# Antibody Fv variants against a bacterial DUF2007 domain-containing protein

Target (residues unprefixed): MGEKWIVVASALPLEASLVKGLLESAGIPVRLRGEAIGRLYGLNLGPLGEVEVLVPEGKVDQAREILEEHGG

Starting Fv (heavy chain H: and light chain L:, each numbered sequentially): VH: QVQLVQSGAEVKKPGASVKVSCKASGYTSTFNIINWMRQAPGQGLEWMGWIVMNTGETTYADKFQGRVTFTLDTSISTAYMELSRLRSDDTAVYYCARLENSGYRIQGAYWGQGTLVTVSS VL: DVVMTQSPLSLPVTLGQPASISCRSSQSDPYSDFIASLHWYLQKPGQSPQLLIYLISFRFSGVPDRFSGSGSGTDFTLKISRVEAEDVGVYYCMQMQEGLRTFGQGTKLEIK

This is the structural model for those sequences.
Amino acid sequence: MGEKWIVVASALPLEASLVKGLLESAGIPVRLRGEAIGRLYGLNLGPLGEVEVLVPEGKVDQAREILEEHGG
Amino acid sequence: QVQLVQSGAEVKKPGASVKVSCKASGYTSTFNIINWMRQAPGQGLEWMGWIVMNTGETTYADKFQGRVTFTLDTSISTAYMELSRLRSDDTAVYYCARLENSGYRIQGAYWGQGTLVTVSS
Amino acid sequence: DVVMTQSPLSLPVTLGQPASISCRSSQSDPYSDFIASLHWYLQKPGQSPQLLIYLISFRFSGVPDRFSGSGSGTDFTLKISRVEAEDVGVYYCMQMQEGLRTFGQGTKLEIK
């Protein structure tokens, strides 16, 4: 793939899944980078590493606007 | 409140085109998409693609690429789906749908009432 | 091309009994395989579909807690702990990958 993917958020896995859903609902492709948590949401919120949320370079400004509007 | 109201049922002959409208009112996000789906009689849901309400950017499912066009009239908050070169297996109920977020959670999930398009010879 | 396969396609259930519906993706999301964007919808007879569960396991507002979702990778499950009469209809899973959306073929739940 020649297109660059840019980190627009970093969050614990539960929040990262919500950020991914929000951006995807706006038509923005999303990739996640980081350690996996087990199969159950919310049950493994211990001291796990953050998950990076990445979008295509051409969608960065749009993604940041959406996150600012909804993330506050 | 978000409401999606679609145009009425249509009967078409093979080879014709159909244009279904979906009027959206009330939303809280700048970057919302309208998804288009269809459902043939007795069959499951099929995603056709989406359009971004504030930019007009579109994505089409491969099956419909070249036959479907999504457009937007922002002055009346209405999205349109036009399907051309109709054939009998395009007979279906056509739906528009969108999600509404508050923060990161989905606060609303809205579907139009559906538009029956019948293609018969 | 992603194909979503539901099982069973027909699910007769006795009132008050549990029900379980499986949804399998033909491909994992290579960049998000531990967190999938998978939703569950219910289409009641004569109605438009309605959202039940989003992002695998989040219940949409107003959905009773007898509904739960789980899964990861390519395998996802919707469970109803006690089926009620208003649960009758066709259940669809839908996955979003790389801007595309794919529905499963549906599972018709009926009271026997």
């Amino acid at each position: 793939m020649g297109e660059k993917w840019i980190v627009v958020a970093s969050a614990l896995p539960l929040e990262a899944s919500l950020v991914k859903g929000l951006l995807e609902s706006a038509g923005i492709p999303v990739r996640l980078r980081g350690e996996a948590i087990g199969r159950l949401y919310g049950l493994n919120l211990g001291p796990l590493g953050e998950v990076e949320v990445l979008v295509p370079e051409g969608k960065v400004d749009q993604a940041r606007e959406i996150l600012e509007e909804h993330g506050g | 409140q978000v409401q999606l109201v679609q145009s009425g049922a249509e009967v078409k002959k093979p080879g014709a085109s159909v244009k279904v409208s979906c009027k959206a009112s009330g939303y809280t996000s700048t970057f919302n998409i309208i998804n288009w789906m269809r459902q043939a009689p007795g069959q499951g849901l099929e995603w056709m693609g989406w359009i971004v309400m504030n930019t007009g950017e579109t994505t089409y499912a491969d099956k419909f690429q070249g036959r479907v066009t999504f457009t937007l009239d922002t002055s009346i908050s209405t999205a349109y789906m036009e399907l051309s070169r109709l054939r009998s297996d395009d007979t279906a109920v056509y739906y528009c749908a969108r999600l509404e977020n508050s923060g990161y959670r989905i606060q609303g999930a809205y579907w139009g009432q559906g538009t029956l398009v019948t293609v018969s010879s | 091309d992603v194909v979503m396969t539901q099982s069973p396609l027909s699910l007769p259930v006795t009132l008050g009994q549990p029900a379980s519906i499986s949804c399998r993706s033909s491909q994992s999301d290579p960049y998000s395989d531990f967190i999938a964007s998978l939703h569950w919808y219910l289409q009641k007879p004569g109605q438009s579909p309605q959202l039940l569960i989003y992002l695998i396991s989040f219940r949409f507002s107003g959905v009773p807690d007898r509904f739960s979702g789980s899964g990861s990778g390519t395998d996802f499950t919707l469970k109803i702990s006690r089926v009620e009469a208003e649960d009758v209809g066709v259940y669809y899973c839908m996955q979003m990958q790389e801007g595309l959306r794919t529905f499963g073929q549906g599972t018709k739940l009926e009271i026997k």

Every structure and outcome here is a computed prediction, and none rests on a binding measurement.

## CDR-H3, CDR-H1 and the light-chain loops

The first variant carries H:p.Asn101Phe in CDR-H3, where the asparagine rests against Leu22 on a target helix. It outperforms the starting design in silico and becomes the running best. The phenylalanine keeps Leu22 and reaches Ser25, while H:Arg105 gains contact with Leu18. An aromatic ring probably covers this leucine-rich surface better than a small polar amide.

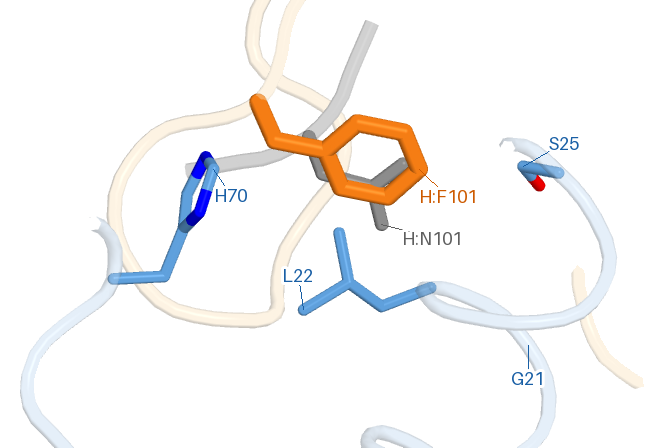
H:p.Asn101Phe beside Leu22 and Ser25, with the old side chain gray, the new one orange and target residues blue. These views use one predicted model apiece and draw its polar contacts as dashes; some don't hold up in repeat predictions, and the text doesn't count them.

H:p.Phe101Val/H:p.Tyr104His replaces that ring along with a tyrosine that lies across Glu15, Leu18, Val19, Leu22 and His70. The pair underperforms the running best. The pose shifts: valine meets Leu22, Ala26 and Ile66, histidine hydrogen-bonds to the Leu67 backbone, and L:Tyr31 loses Arg31 and Leu32. Reduced helix coverage is a plausible cause, though neither mutation is isolated.

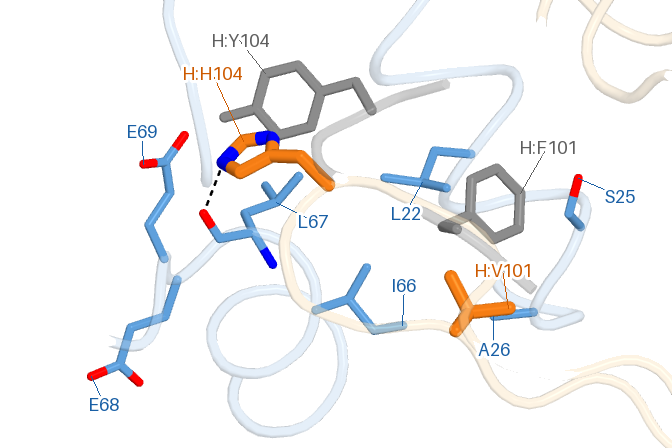
H:p.Phe101Val/H:p.Tyr104His with Leu22, Ala26, Ile66 and Leu67.

In CDR-H1, H:p.Phe31Tyr adds a hydroxyl to a ring that contacts Ile66. The variant is level with the running best and is not kept. Tyrosine touches Gln62, Glu65 and Ile66 and hydrogen-bonds to Glu65, but L:Met96 loses Glu24, which may offset the gain.

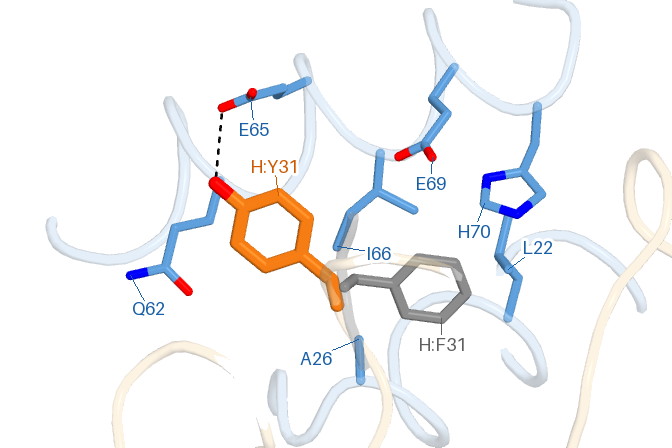
H:p.Phe31Tyr with Gln62, Glu65 and Ile66.

H:p.Tyr104Lys/L:p.Tyr31Val changes the helix-spanning tyrosine and one in CDR-L1 that leans on Arg31 and pairs backbones with Leu32 in a target strand. This variant underperforms in silico. In a shifted pose, lysine forms a salt bridge with Glu15 and touches Leu67, while valine only grazes Ile37. The charge pair apparently cannot make up for what the tyrosines provide, although their shares cannot be separated.

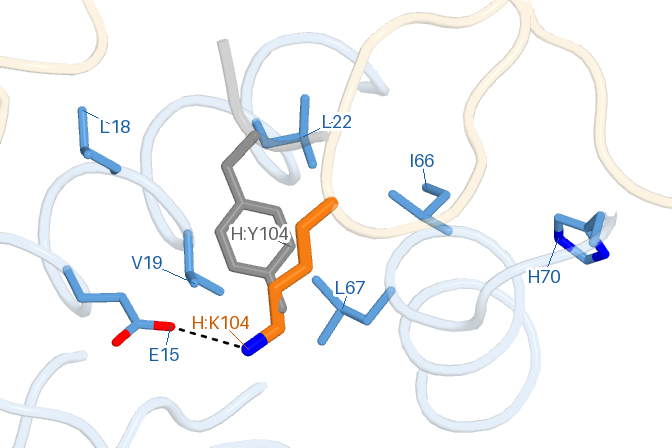
H:p.Tyr104Lys with Glu15, Leu18, Val19, Leu22 and Leu67.

H:p.Gly103Tyr/L:p.Glu98Pro alters a CDR-H3 glycine that brushes Leu22 and His70 and a CDR-L3 glutamate that skims Trp5, Pro29 and Val30. It underperforms by a wide margin, and no reliable pose emerges. Tyrosine may crowd the interface or proline may distort its loop, but there are no contacts to judge by.

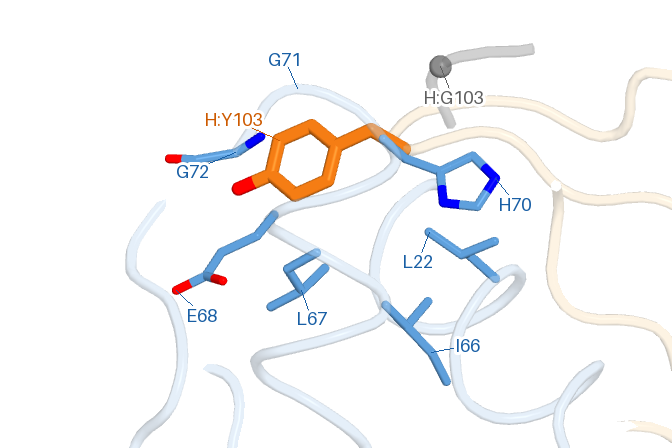
H:p.Gly103Tyr laid onto the earlier design's pose, near Leu22, Ile66 and His70.

## The rim near Glu69, Pro29 and Ser25

H:p.Thr30Pro changes a CDR-H1 residue whose backbone hydrogen-bonds to Glu69. Performance is essentially unchanged, so threonine stays. Proline, which has no backbone NH, merely brushes Glu69, suggesting that the bond contributes little here.

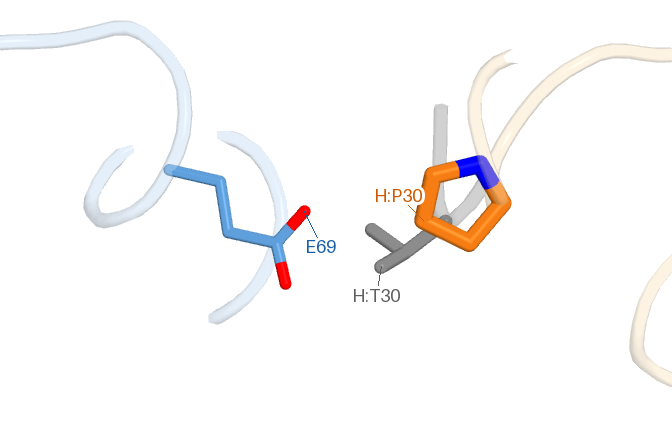
H:p.Thr30Pro beside Glu69.

L:p.Glu98Asp shortens the glutamate that skims Trp5, Pro29 and Val30. It ties with the running best and is set aside. Aspartate makes no lasting target contact, so those light touches appear dispensable.

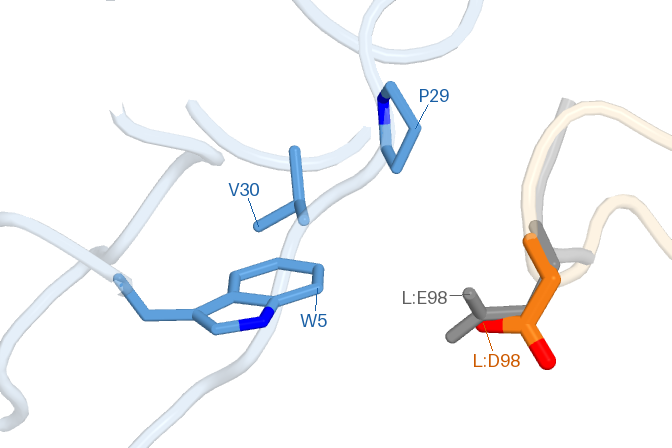
L:p.Glu98Asp with Trp5, Pro29 and Val30.

In CDR-H3, H:p.Leu99Ser replaces a leucine that only just reaches Ser25. The result is again level, and leucine remains. Serine has no persistent contact with the target, which fits a minor interface role for this position.

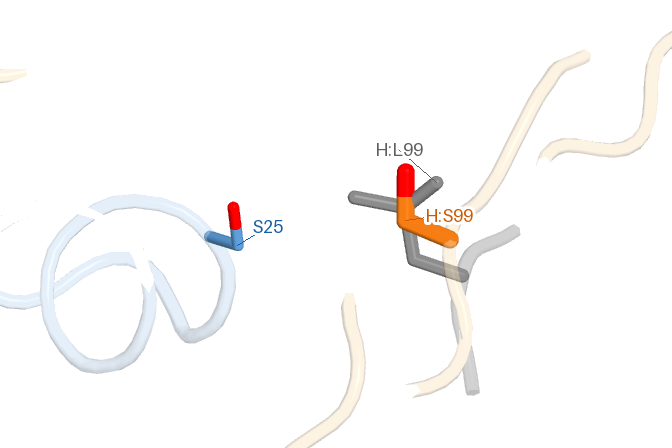
H:p.Leu99Ser near Ser25.

H:p.Thr30Ala returns to the threonine whose backbone bonds to Glu69. It neither outperforms nor underperforms, and is not carried forward. Alanine loses steady contact with the target, and as with proline the bond seems expendable in this background.

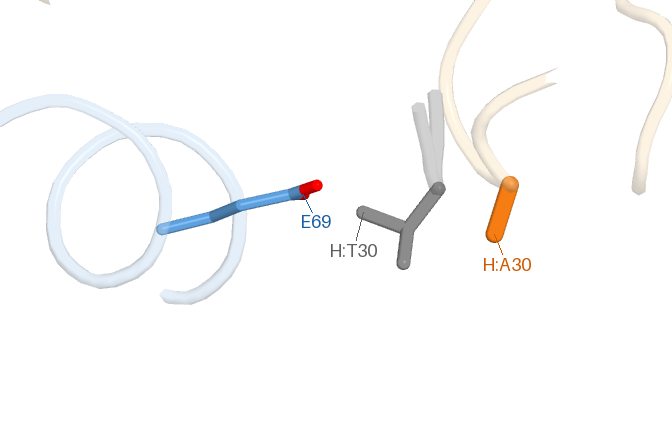
H:p.Thr30Ala beside Glu69.

## The helix face from Leu22 to Ala26

H:p.Phe31Val/L:p.Phe34Gly removes a heavy-chain ring resting on Ile66 and a CDR-L1 ring that grazes Arg39. The variant outperforms the running best in silico, and both mutations are carried forward. Valine settles against Leu22, Ser25 and Ala26. Glycine makes no stable contact, but its neighbors L:Asp33 and L:Ile35 now reach Ile37. A compact branched residue may fit the helix better, or glycine may let CDR-L1 relax; the credit cannot be divided.

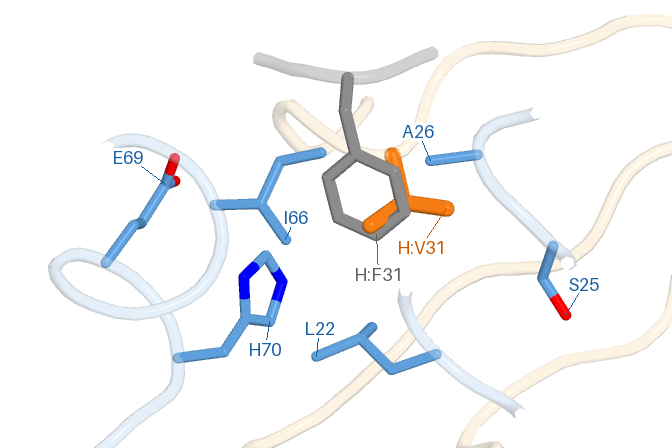
H:p.Phe31Val with Leu22, Ser25, Ala26 and Ile66.

H:p.Phe101Leu swaps the ring on Leu22 and Ser25 for an aliphatic side chain. It underperforms severely, leaving no dependable model of the complex. Hydrophobicity alone seems insufficient, and the flat shape of phenylalanine may matter. Size is unlikely to be the whole explanation, since asparagine and valine both give poses in earlier backgrounds.

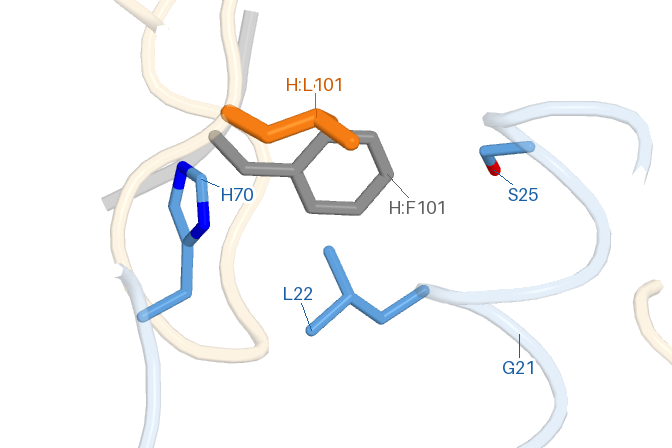
H:p.Phe101Leu with Gly21, Leu22, Ser25 and His70.

In CDR-H2, H:p.Val52Asn replaces a valine in glancing contact with Ala26. This variant outperforms the running best and takes its place. Asparagine itself only brushes Ala26 and Gln62, but H:Ser29 gains a hydrogen bond to Glu69 and H:Thr30 meets Glu65 and Ile66, while L:Ile35 loses Ile37. The benefit may be indirect, through closer seating of CDR-H1 on the target's C-terminal helix.

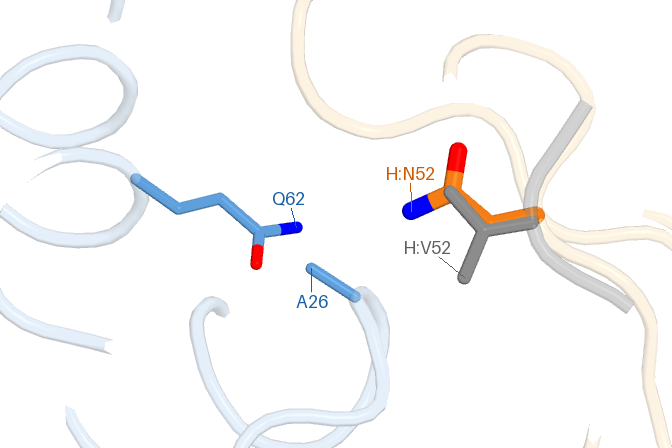
H:p.Val52Asn with Ala26 and Gln62.

## CDR-L1 at Lys20, with CDR-H2 and CDR-H1

L:p.Ser32Asp puts an acid where serine touches Lys20 and Leu32. It matches the running best and is not adopted. Aspartate retains those contacts and forms a salt bridge with Lys20, but the L:Ile35 backbone loses its hydrogen bond to that lysine. One polar partner probably just replaces another.

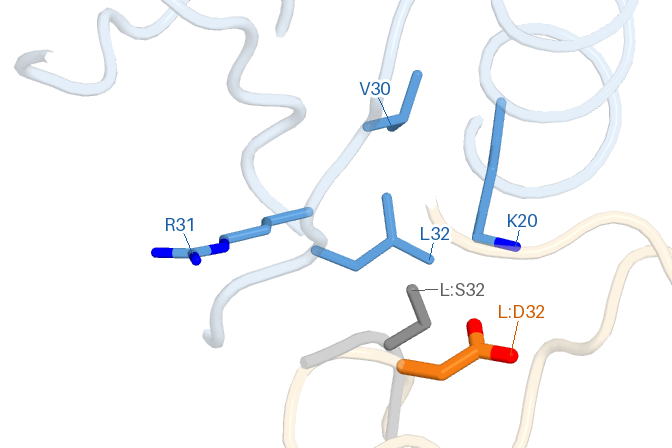
L:p.Ser32Asp with Lys20 and Leu32.

H:p.Asn52Asp/H:p.Phe101Leu changes the amide near Ala26 and Gln62 together with the ring on Leu22 and Ser25. The combination underperforms heavily in silico and yields no trustworthy pose. The leucine mutation does the same alone, so it could account for the loss, and the effect of aspartate remains unknown.

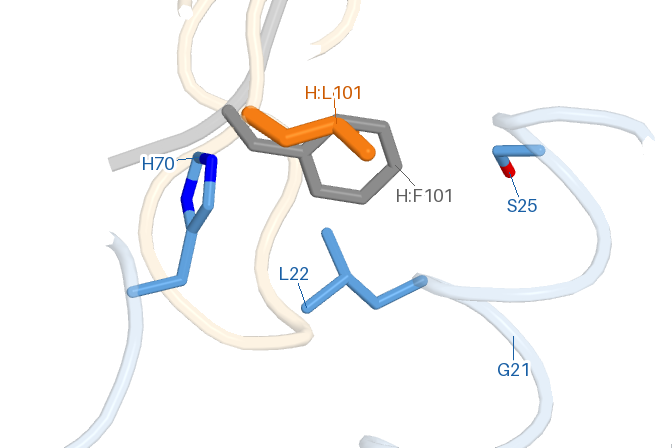
H:p.Phe101Leu laid onto the earlier design's pose, beside Leu22 and Ser25.

H:p.Asn52Ser shortens the residue that brushes Ala26 and Gln62. No clear difference results, and asparagine is retained. Serine holds no steady contact, which suggests that a small polar residue serves here without needing to grip the target.

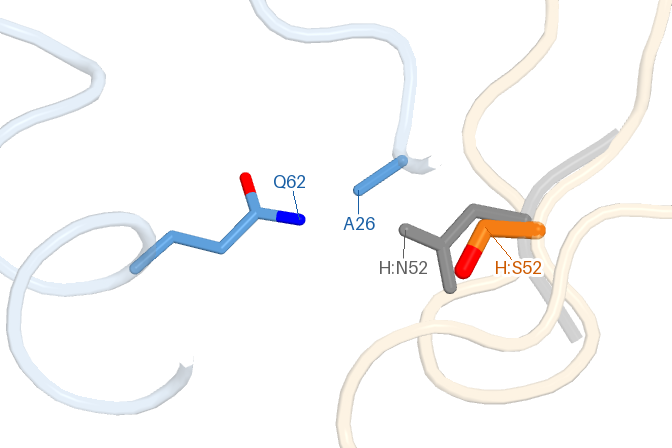
H:p.Asn52Ser with Ala26 and Gln62.

L:p.Ser37Asp replaces a CDR-L1 serine that hydrogen-bonds to Lys20 and Glu24. The variant performs on a par with the running best, which stands. Aspartate forms a salt bridge with Lys20 and bonds to the Gly21 backbone, but lies against the like-charged Glu24. CDR-L3 gains contacts with Glu24 and Ser25, while L:Ile35 loses its bond to Lys20. Repulsion and the lost bond plausibly cancel the gains.

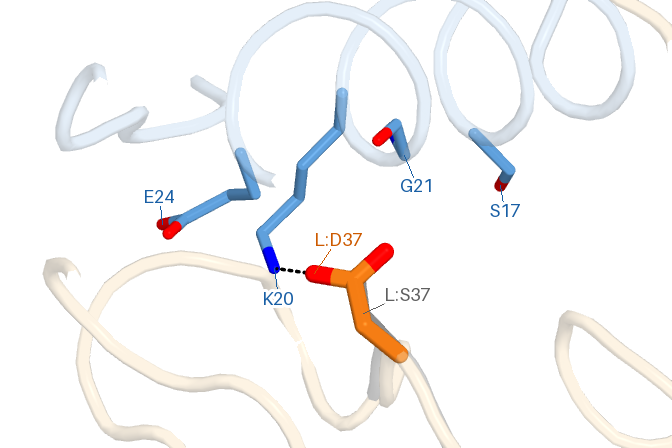
L:p.Ser37Asp with Lys20, Gly21 and Glu24.

H:p.Val31Ile enlarges the valine that now sits among Leu22, Ser25, Ala26 and Ile66. The outcome is a tie, so valine stays. Isoleucine trades Ser25 for His70, and H:Ser29 loses its hydrogen bond to His70. The site appears to accept either branched side chain.

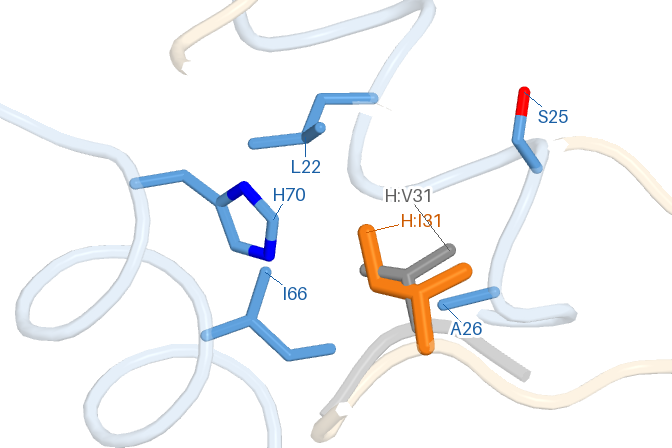
H:p.Val31Ile with Leu22, Ser25, Ala26, Ile66 and His70.

H:p.Glu57Tyr/L:p.Ser32Gln changes a CDR-H2 glutamate salt-bridged to Lys59 and the serine on Lys20 and Leu32. It underperforms in silico and is dropped. Tyrosine finds no lasting partner, and glutamine keeps only Leu32. The backbone bonds from L:Tyr31 to Leu32 and from L:Ile35 to Lys20 also disappear. The lost salt bridge, the disturbed CDR-L1 or both could be responsible.

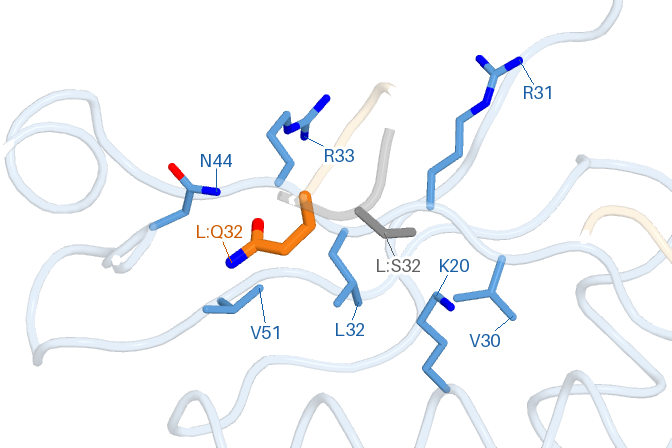
L:p.Ser32Gln with Lys20, Arg31 and Leu32.

## The whole interface

The overall best design carries H:p.Phe31Val/H:p.Val52Asn/H:p.Asn101Phe/L:p.Phe34Gly. It far outperforms the starting design in silico, and its interface is predicted with moderate confidence.

Final Fv: VH: QVQLVQSGAEVKKPGASVKVSCKASGYTSTVNIINWMRQAPGQGLEWMGWINMNTGETTYADKFQGRVTFTLDTSISTAYMELSRLRSDDTAVYYCARLEFSGYRIQGAYWGQGTLVTVSS VL: DVVMTQSPLSLPVTLGQPASISCRSSQSDPYSDGIASLHWYLQKPGQSPQLLIYLISFRFSGVPDRFSGSGSGTDFTLKISRVEAEDVGVYYCMQMQEGLRTFGQGTKLEIK

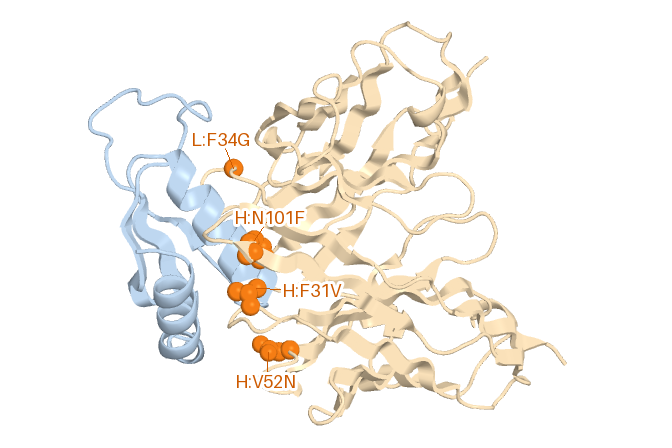
The final complex, with the target pale blue, the binder pale orange and side chains that differ from the start as orange spheres.

The predictions favor aromatic cover on the target helix around Leu18 and Leu22. H:Phe101 has the clearest support, from single mutations. H:Tyr104 spreads broadly over the same helix, and both variants that replace it underperform, though each includes another mutation. Between this helix and Ile66, valine or isoleucine suits H:31, at least alongside L:Gly34. At H:52, a small neutral polar residue, asparagine or serine, is preferred.

Around this core, the favored models keep the backbone pairing of L:Tyr31 with Leu32, the hydrogen bonds of L:Ser37 to Lys20 and Glu24, and the salt bridge from H:Glu57 to Lys59. Extra acids near Lys20 bring no predicted advantage, nor do the single mutations at H:30, H:99 and L:98. The predictions argue most strongly against leucine at H:101 and against combining tyrosine at H:103 with proline at L:98.